Interviewer: The target is a response regulatory domain-containing protein from Brevundimonas.

Target sequence: MLILHVDDDEGIRALTELAFSLGGHGTVRSAASGAEAISVLESGTRPDVILLDVMMPELDGPGVLAQIRTLADHGETPVIFMTAQTQDHELNRLVALGSIGVIIKPFDPLTLAERVRGMLGDSPP

Starting binder: SEEEDREAVRELWELYWRLRERGFGDEELVEEARRYIRELRGMPVSDEIRKFADLLENMIEEGEREARRR

In silico complex, binder last:
């Protein structure tokens, strides 16, 4: 499973890579911004899922999702938002934008891979 | 060992989020984090854990520099 993880926080990027490495559940490609994420996708990278931070400078998570959906090869790639906000209306809004789920930060690094697979709803490699 | 890596990642994650919330110049939390990082050096953990511990230590140093510039 190839994951594209988008977050402007260096520590969260590093911990997320470590979480998937220790769980043996996937390879993480990280991007520090929405612009970098789009560049990675345009370069031919085909992730199975995108973990997308909501609050980022310049182009936020919802804005990145909108751009991803315009790409010919990535318009249906599953997206999971990652947010520090816990209000129900915000969580419902993120799902309504077309994500398959939301992960609230801080998350447990030892269960992250399992949660992501559960949101994808299948187990075939 | 994988058991020690798993314990380390959980502890480092908790320390990271507390530092993020309270500031990377918080003296009490920095002492706790540095003490744990020192303990990790004696543990049979993977290089990936050690690299993250080094990153965390660098973030602490930068946070302390920023506090002094005020």

How does the binder sit?

Designer: Helices 1 and 3 form the interface. On helix 1, V9 and W13 cover a hydrophobic patch including target L15, L18 and P109, while R10 and R20 form salt bridges with target D108 and D9. On helix 3, F52 lies over target G11, A14 and L15. All structures and effects on binding here are computed estimates, not measurements.

Interviewer: The first trial changes R to L at position 10 and E to A at position 48. What happens?

Designer: Predicted binding is about unchanged, so the start remains the parent sequence. L10 trades the salt bridge to target D108 for contact with P109, perhaps an even exchange. Position 48 stays peripheral.

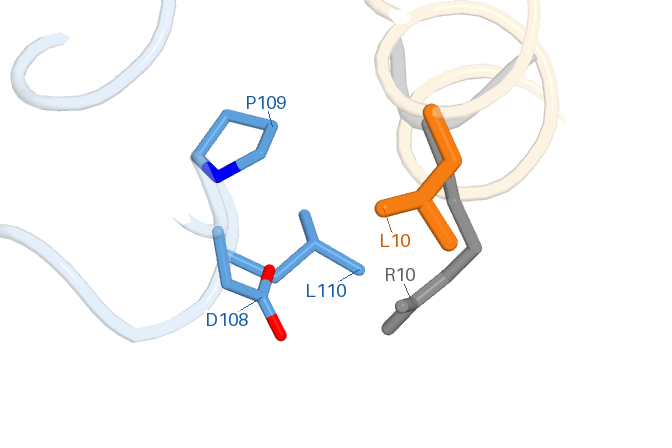
R to L at position 10 beside target D108, P109 and L110, with the old side chain gray, the new orange and the target blue. Throughout, dashed lines are the polar contacts of just the one model drawn; the text goes by what most predictions agree on, which may be fewer bonds.

Interviewer: What about R to N at position 20, with E to T at position 48?

Designer: The predicted effect is negative. Short, neutral N20 loses the salt bridge to target D9, which probably outweighs T48 settling against target L18.

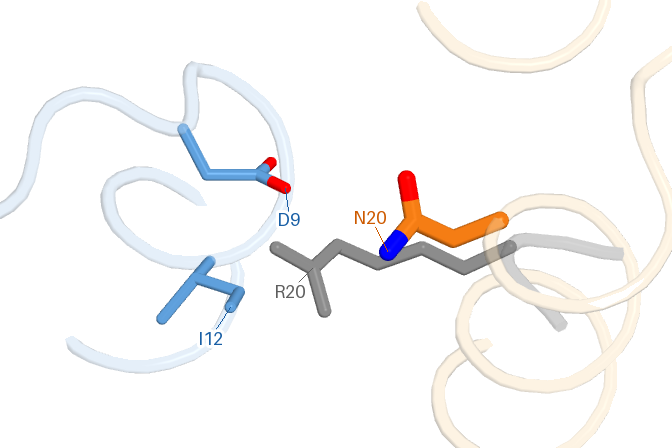
R to N at position 20, with target D9 and I12.

Interviewer: And V to P at position 9, with F to W at position 52?

Designer: This comes out far behind in the prediction, with no reliable placement of the binder. Proline may disrupt helix 1, and tryptophan may crowd target G11 and A14.

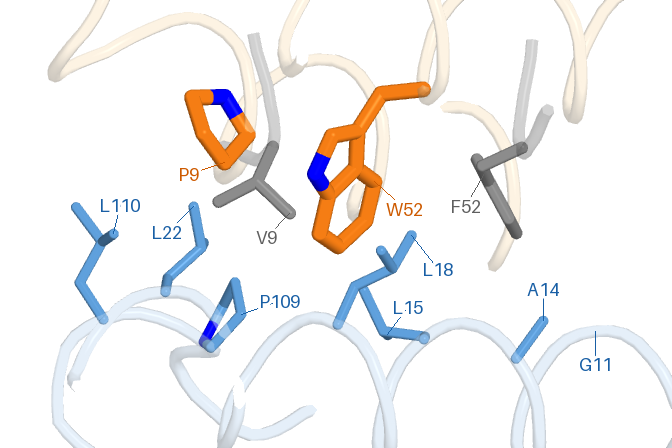
V to P at position 9 and F to W at position 52, with target G11, L15, L18 and P109.

Interviewer: Next is F to Y at position 52, with M to K at position 59.

Designer: That is expected to enhance affinity greatly, and it becomes the parent sequence. Y52 keeps the ring's contacts, reaches target L18 and hydrogen-bonds to the backbone of target G11, which glycine leaves accessible. Binder Y16 now bonds to that backbone too, while K59 largely withdraws from target E10. The new bonds are a plausible cause, though neither mutation is tested alone.

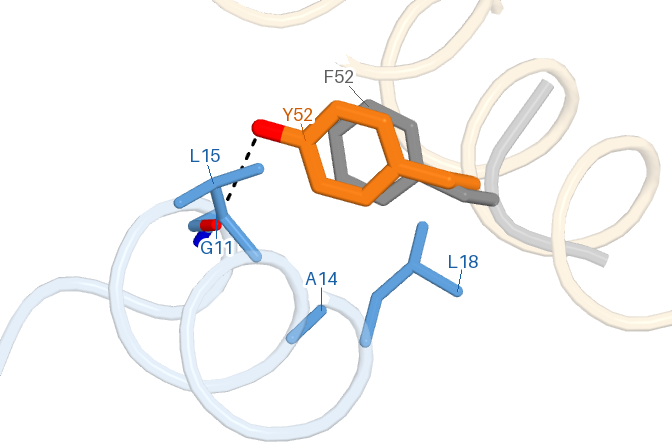
F to Y at position 52, with target G11, A14, L15 and L18.

Interviewer: What follows from E to Y at position 2 and I to K at position 49?

Designer: They are predicted to weaken binding sharply, leaving the docking uncertain. E2 has no stable contact to lose, so I suspect K49, which puts a charge where isoleucine meets hydrophobic target L18.

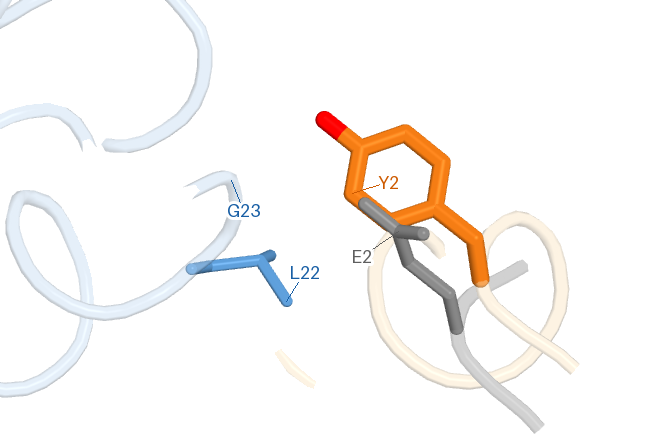
E to Y at position 2, with target L22 and G23.

Interviewer: How about Y to F at position 52, with L to R at position 55?

Designer: The predicted effect is strongly negative. F52 loses the bond to target G11 and contact with L18. R55 gains a salt bridge to target E10 but leaves G11, and the new charge pair apparently cannot compensate.

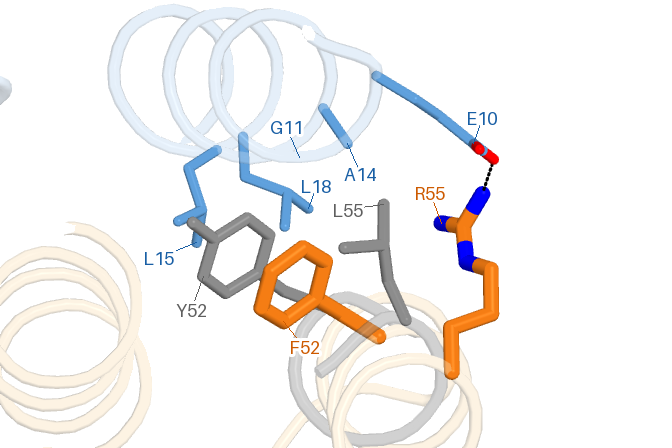
Y to F at position 52 and L to R at position 55, with target E10, G11 and L18.

Interviewer: Then R to L at position 6 and W to D at position 13?

Designer: These are expected to reduce affinity greatly. L6 adds target L22, but D13 loses tryptophan's contacts with target I12, P106 and F107, including the hydrogen bond to the F107 backbone. A small charged group probably suits this hydrophobic surface poorly.

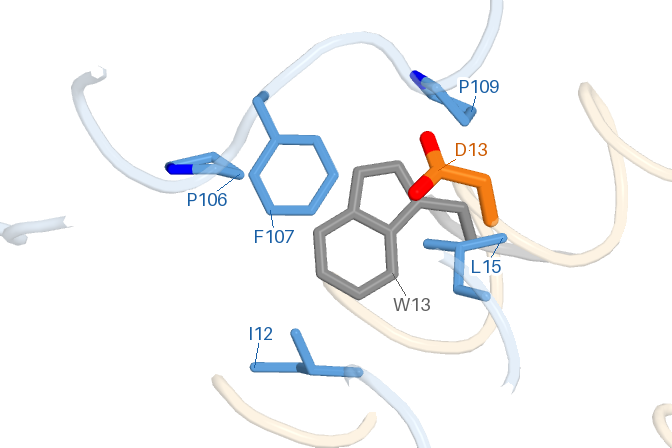
W to D at position 13, with target I12, L15, P106, F107 and P109.

Interviewer: What about R to I at position 6, with W to F at position 17?

Designer: The pair falls far behind in the prediction. I6 still meets target L110, while the smaller F17 ring exchanges target A84 for I12. Binder R10 also loses its salt bridge, so the cost may be spread along helix 1.

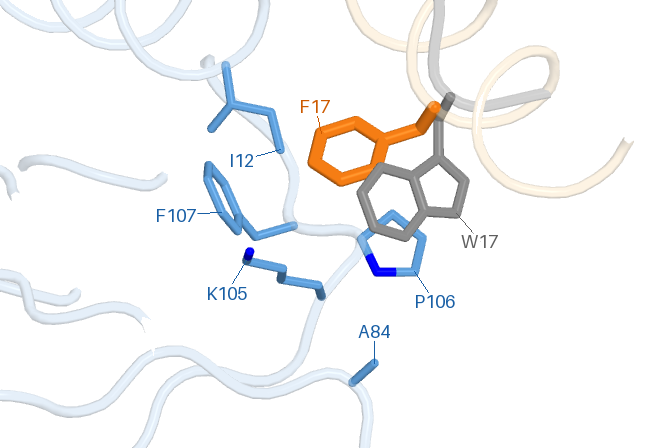
W to F at position 17, with target I12, A84, K105 and P106.

Interviewer: And Y to R at position 16, with L to I at position 55?

Designer: They are predicted to diminish binding severely. R16 forms a salt bridge with target D9 but gives up the bond to G11, and I55 also leaves that glycine. Covering it seems more valuable than pairing charges.

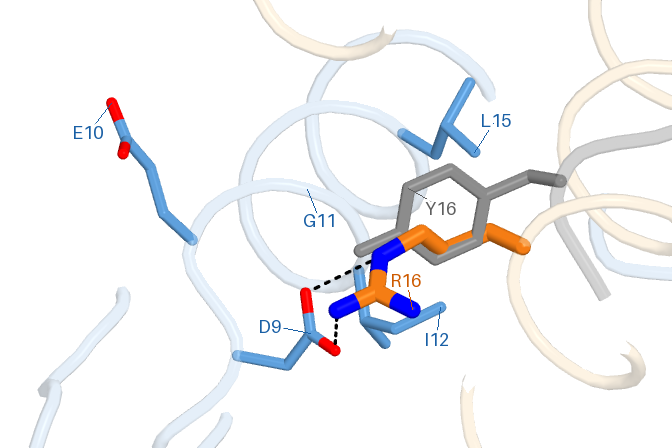
Y to R at position 16, with target D9, G11 and I12.

Interviewer: Now R to A at position 6 and Y to W at position 16.

Designer: The predicted effect is large and negative. A6 still touches target L110. W16 retains a hydrogen bond to target D9 but loses the one to G11, suggesting that another aromatic ring cannot simply stand in for tyrosine.

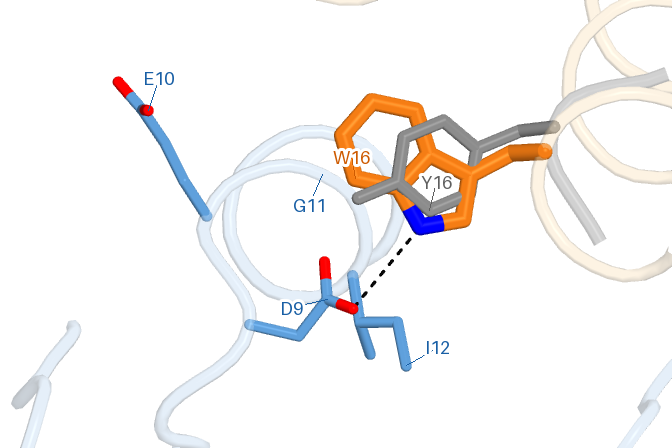
Y to W at position 16, with target D9 and G11.

Interviewer: What does Y to R at position 52 do, with L to I at position 55?

Designer: That is predicted to weaken binding greatly. R52 forms a salt bridge with target E17, abandoning G11 and L15. I55 shifts from target G11 to A14, and binder Y16 loses its backbone bond. Again, uncovering the glycine looks costly.

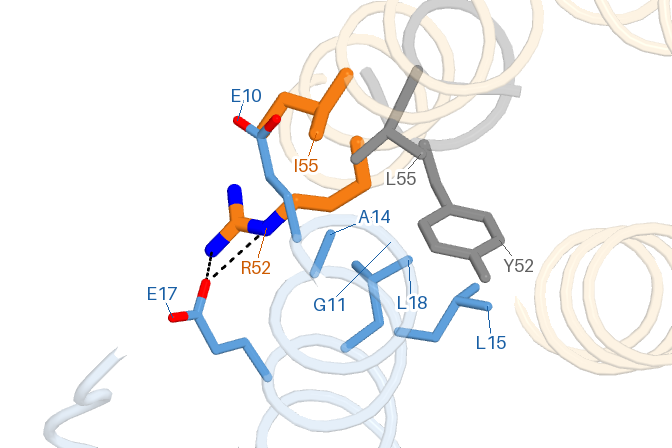
Y to R at position 52 and L to I at position 55, with target E10, G11, A14 and E17.

Interviewer: How do E to P at position 3 and E to A at position 28 fare?

Designer: They come out ahead in the prediction and join the parent sequence. Neither position holds a lasting target contact, and although binder W17 gains target I12, contacts don't really explain the result. Proline is often tolerated at a helix's start, and alanine may stabilize helix 2.

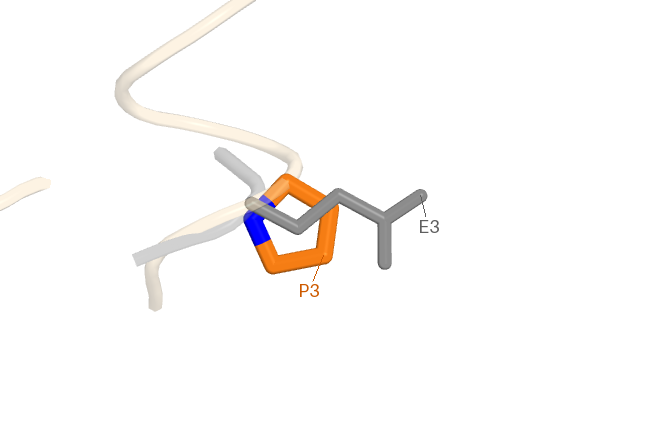
E to P at position 3, with no target residue close enough to show.

Interviewer: Next, V to L at position 9 and R to H at position 22?

Designer: This is expected to reduce affinity. L9 gains target L15 but loses L110, so the longer side chain may fit less well. Binder position 22 stays off the interface.

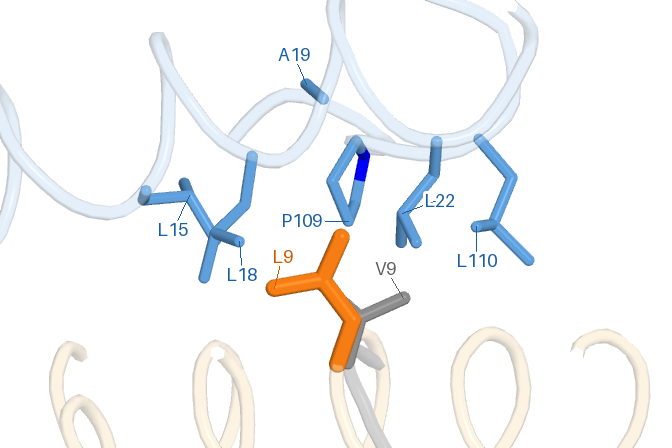
V to L at position 9, with target L15, L18, L22 and L110.

Interviewer: And R to E at position 6, with V to L at position 9?

Designer: The predicted effect is negative. L9 makes the same exchange. E6 keeps contact with target L110, though its charge may be unwelcome near target D108.

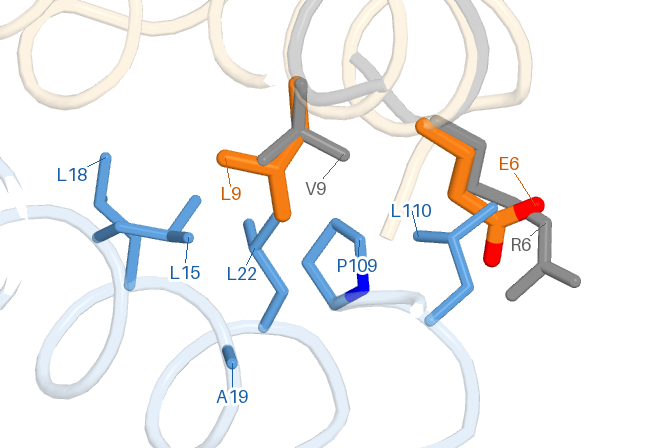
R to E at position 6 and V to L at position 9, with target L15, L22 and L110.

Interviewer: What about R to L at position 10, with W to Q at position 17?

Designer: These are predicted to diminish binding sharply. Q17 only grazes target P106, losing I12, A84 and K105. L10 drops the salt bridge, but that was tolerated earlier, so the missing tryptophan is the likelier cause.

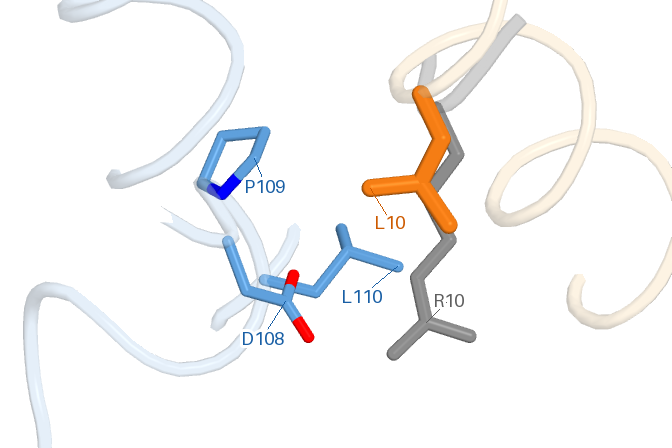
R to L at position 10, with target D108, P109 and L110.

Interviewer: Then V to L at position 9 and Y to F at position 52?

Designer: This comes out behind in the prediction. L9 trades target L22 and L110 for A19, and F52 loses the bond to target G11. The drop is milder than when F52 accompanies R55, hinting that the arginine carries its own cost.

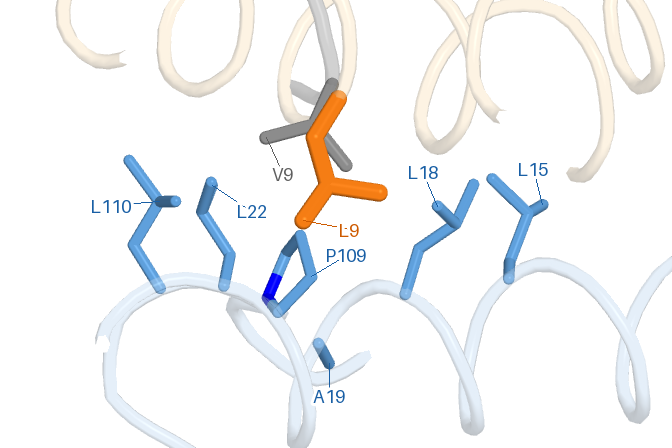
V to L at position 9, with target L18, A19, L22 and L110.

Interviewer: And R to I at position 10, with Y to T at position 16?

Designer: They are expected to reduce affinity greatly. I10 loses the salt bridge to target D108. T16 touches target L15 but seems too short for tyrosine's hydrogen bonds to D9 and G11.

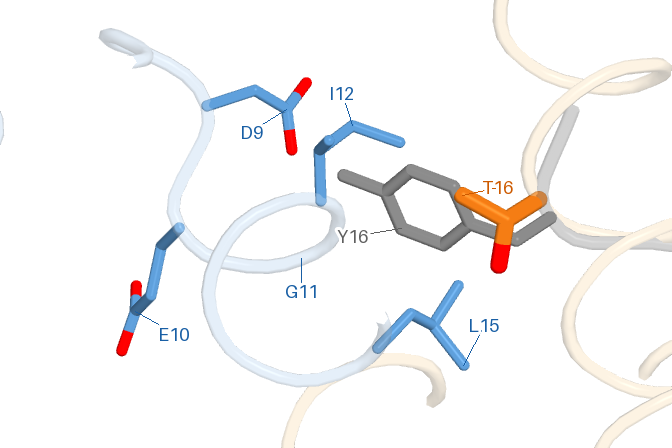
Y to T at position 16, with target D9, G11 and L15.

Interviewer: Which design is best overall?

Designer: The parent sequence carrying P3, A28, Y52 and K59. It comes out far ahead of the start in the prediction, with a confidently modelled interface.

Its sequence: SEPEDREAVRELWELYWRLRERGFGDEALVEEARRYIRELRGMPVSDEIRKYADLLENKIEEGEREARRR

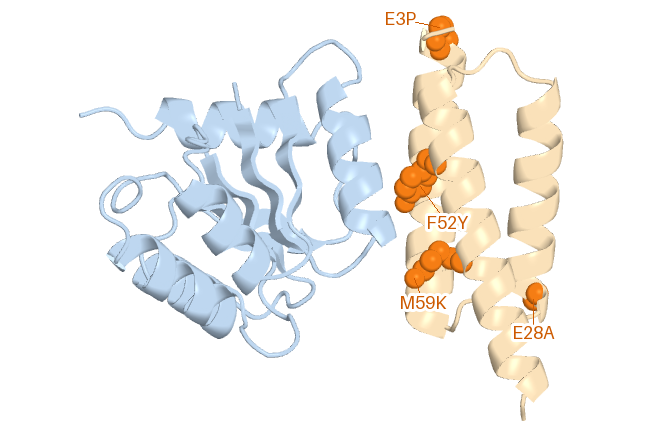
The final complex, with the target pale blue, the binder pale orange and the changed side chains as orange spheres.

Interviewer: What does this target want from a binder?

Designer: The predictions favor tyrosines at binder positions 16 and 52, both bonding to the target's G11 backbone, with L55 alongside. They favor tryptophans at 13 and 17 over the target's P106 loop, compact valine at 9, and hydrophobic I49 against target L18. R20 pairs usefully with target D9, while position 10 appears to accept arginine or leucine.

They disfavor charges at 13 or 49, proline or leucine at 9, smaller side chains at 17, and trading contact with target G11 for salt bridges. Since the mutations come in pairs, each single-position preference remains an inference.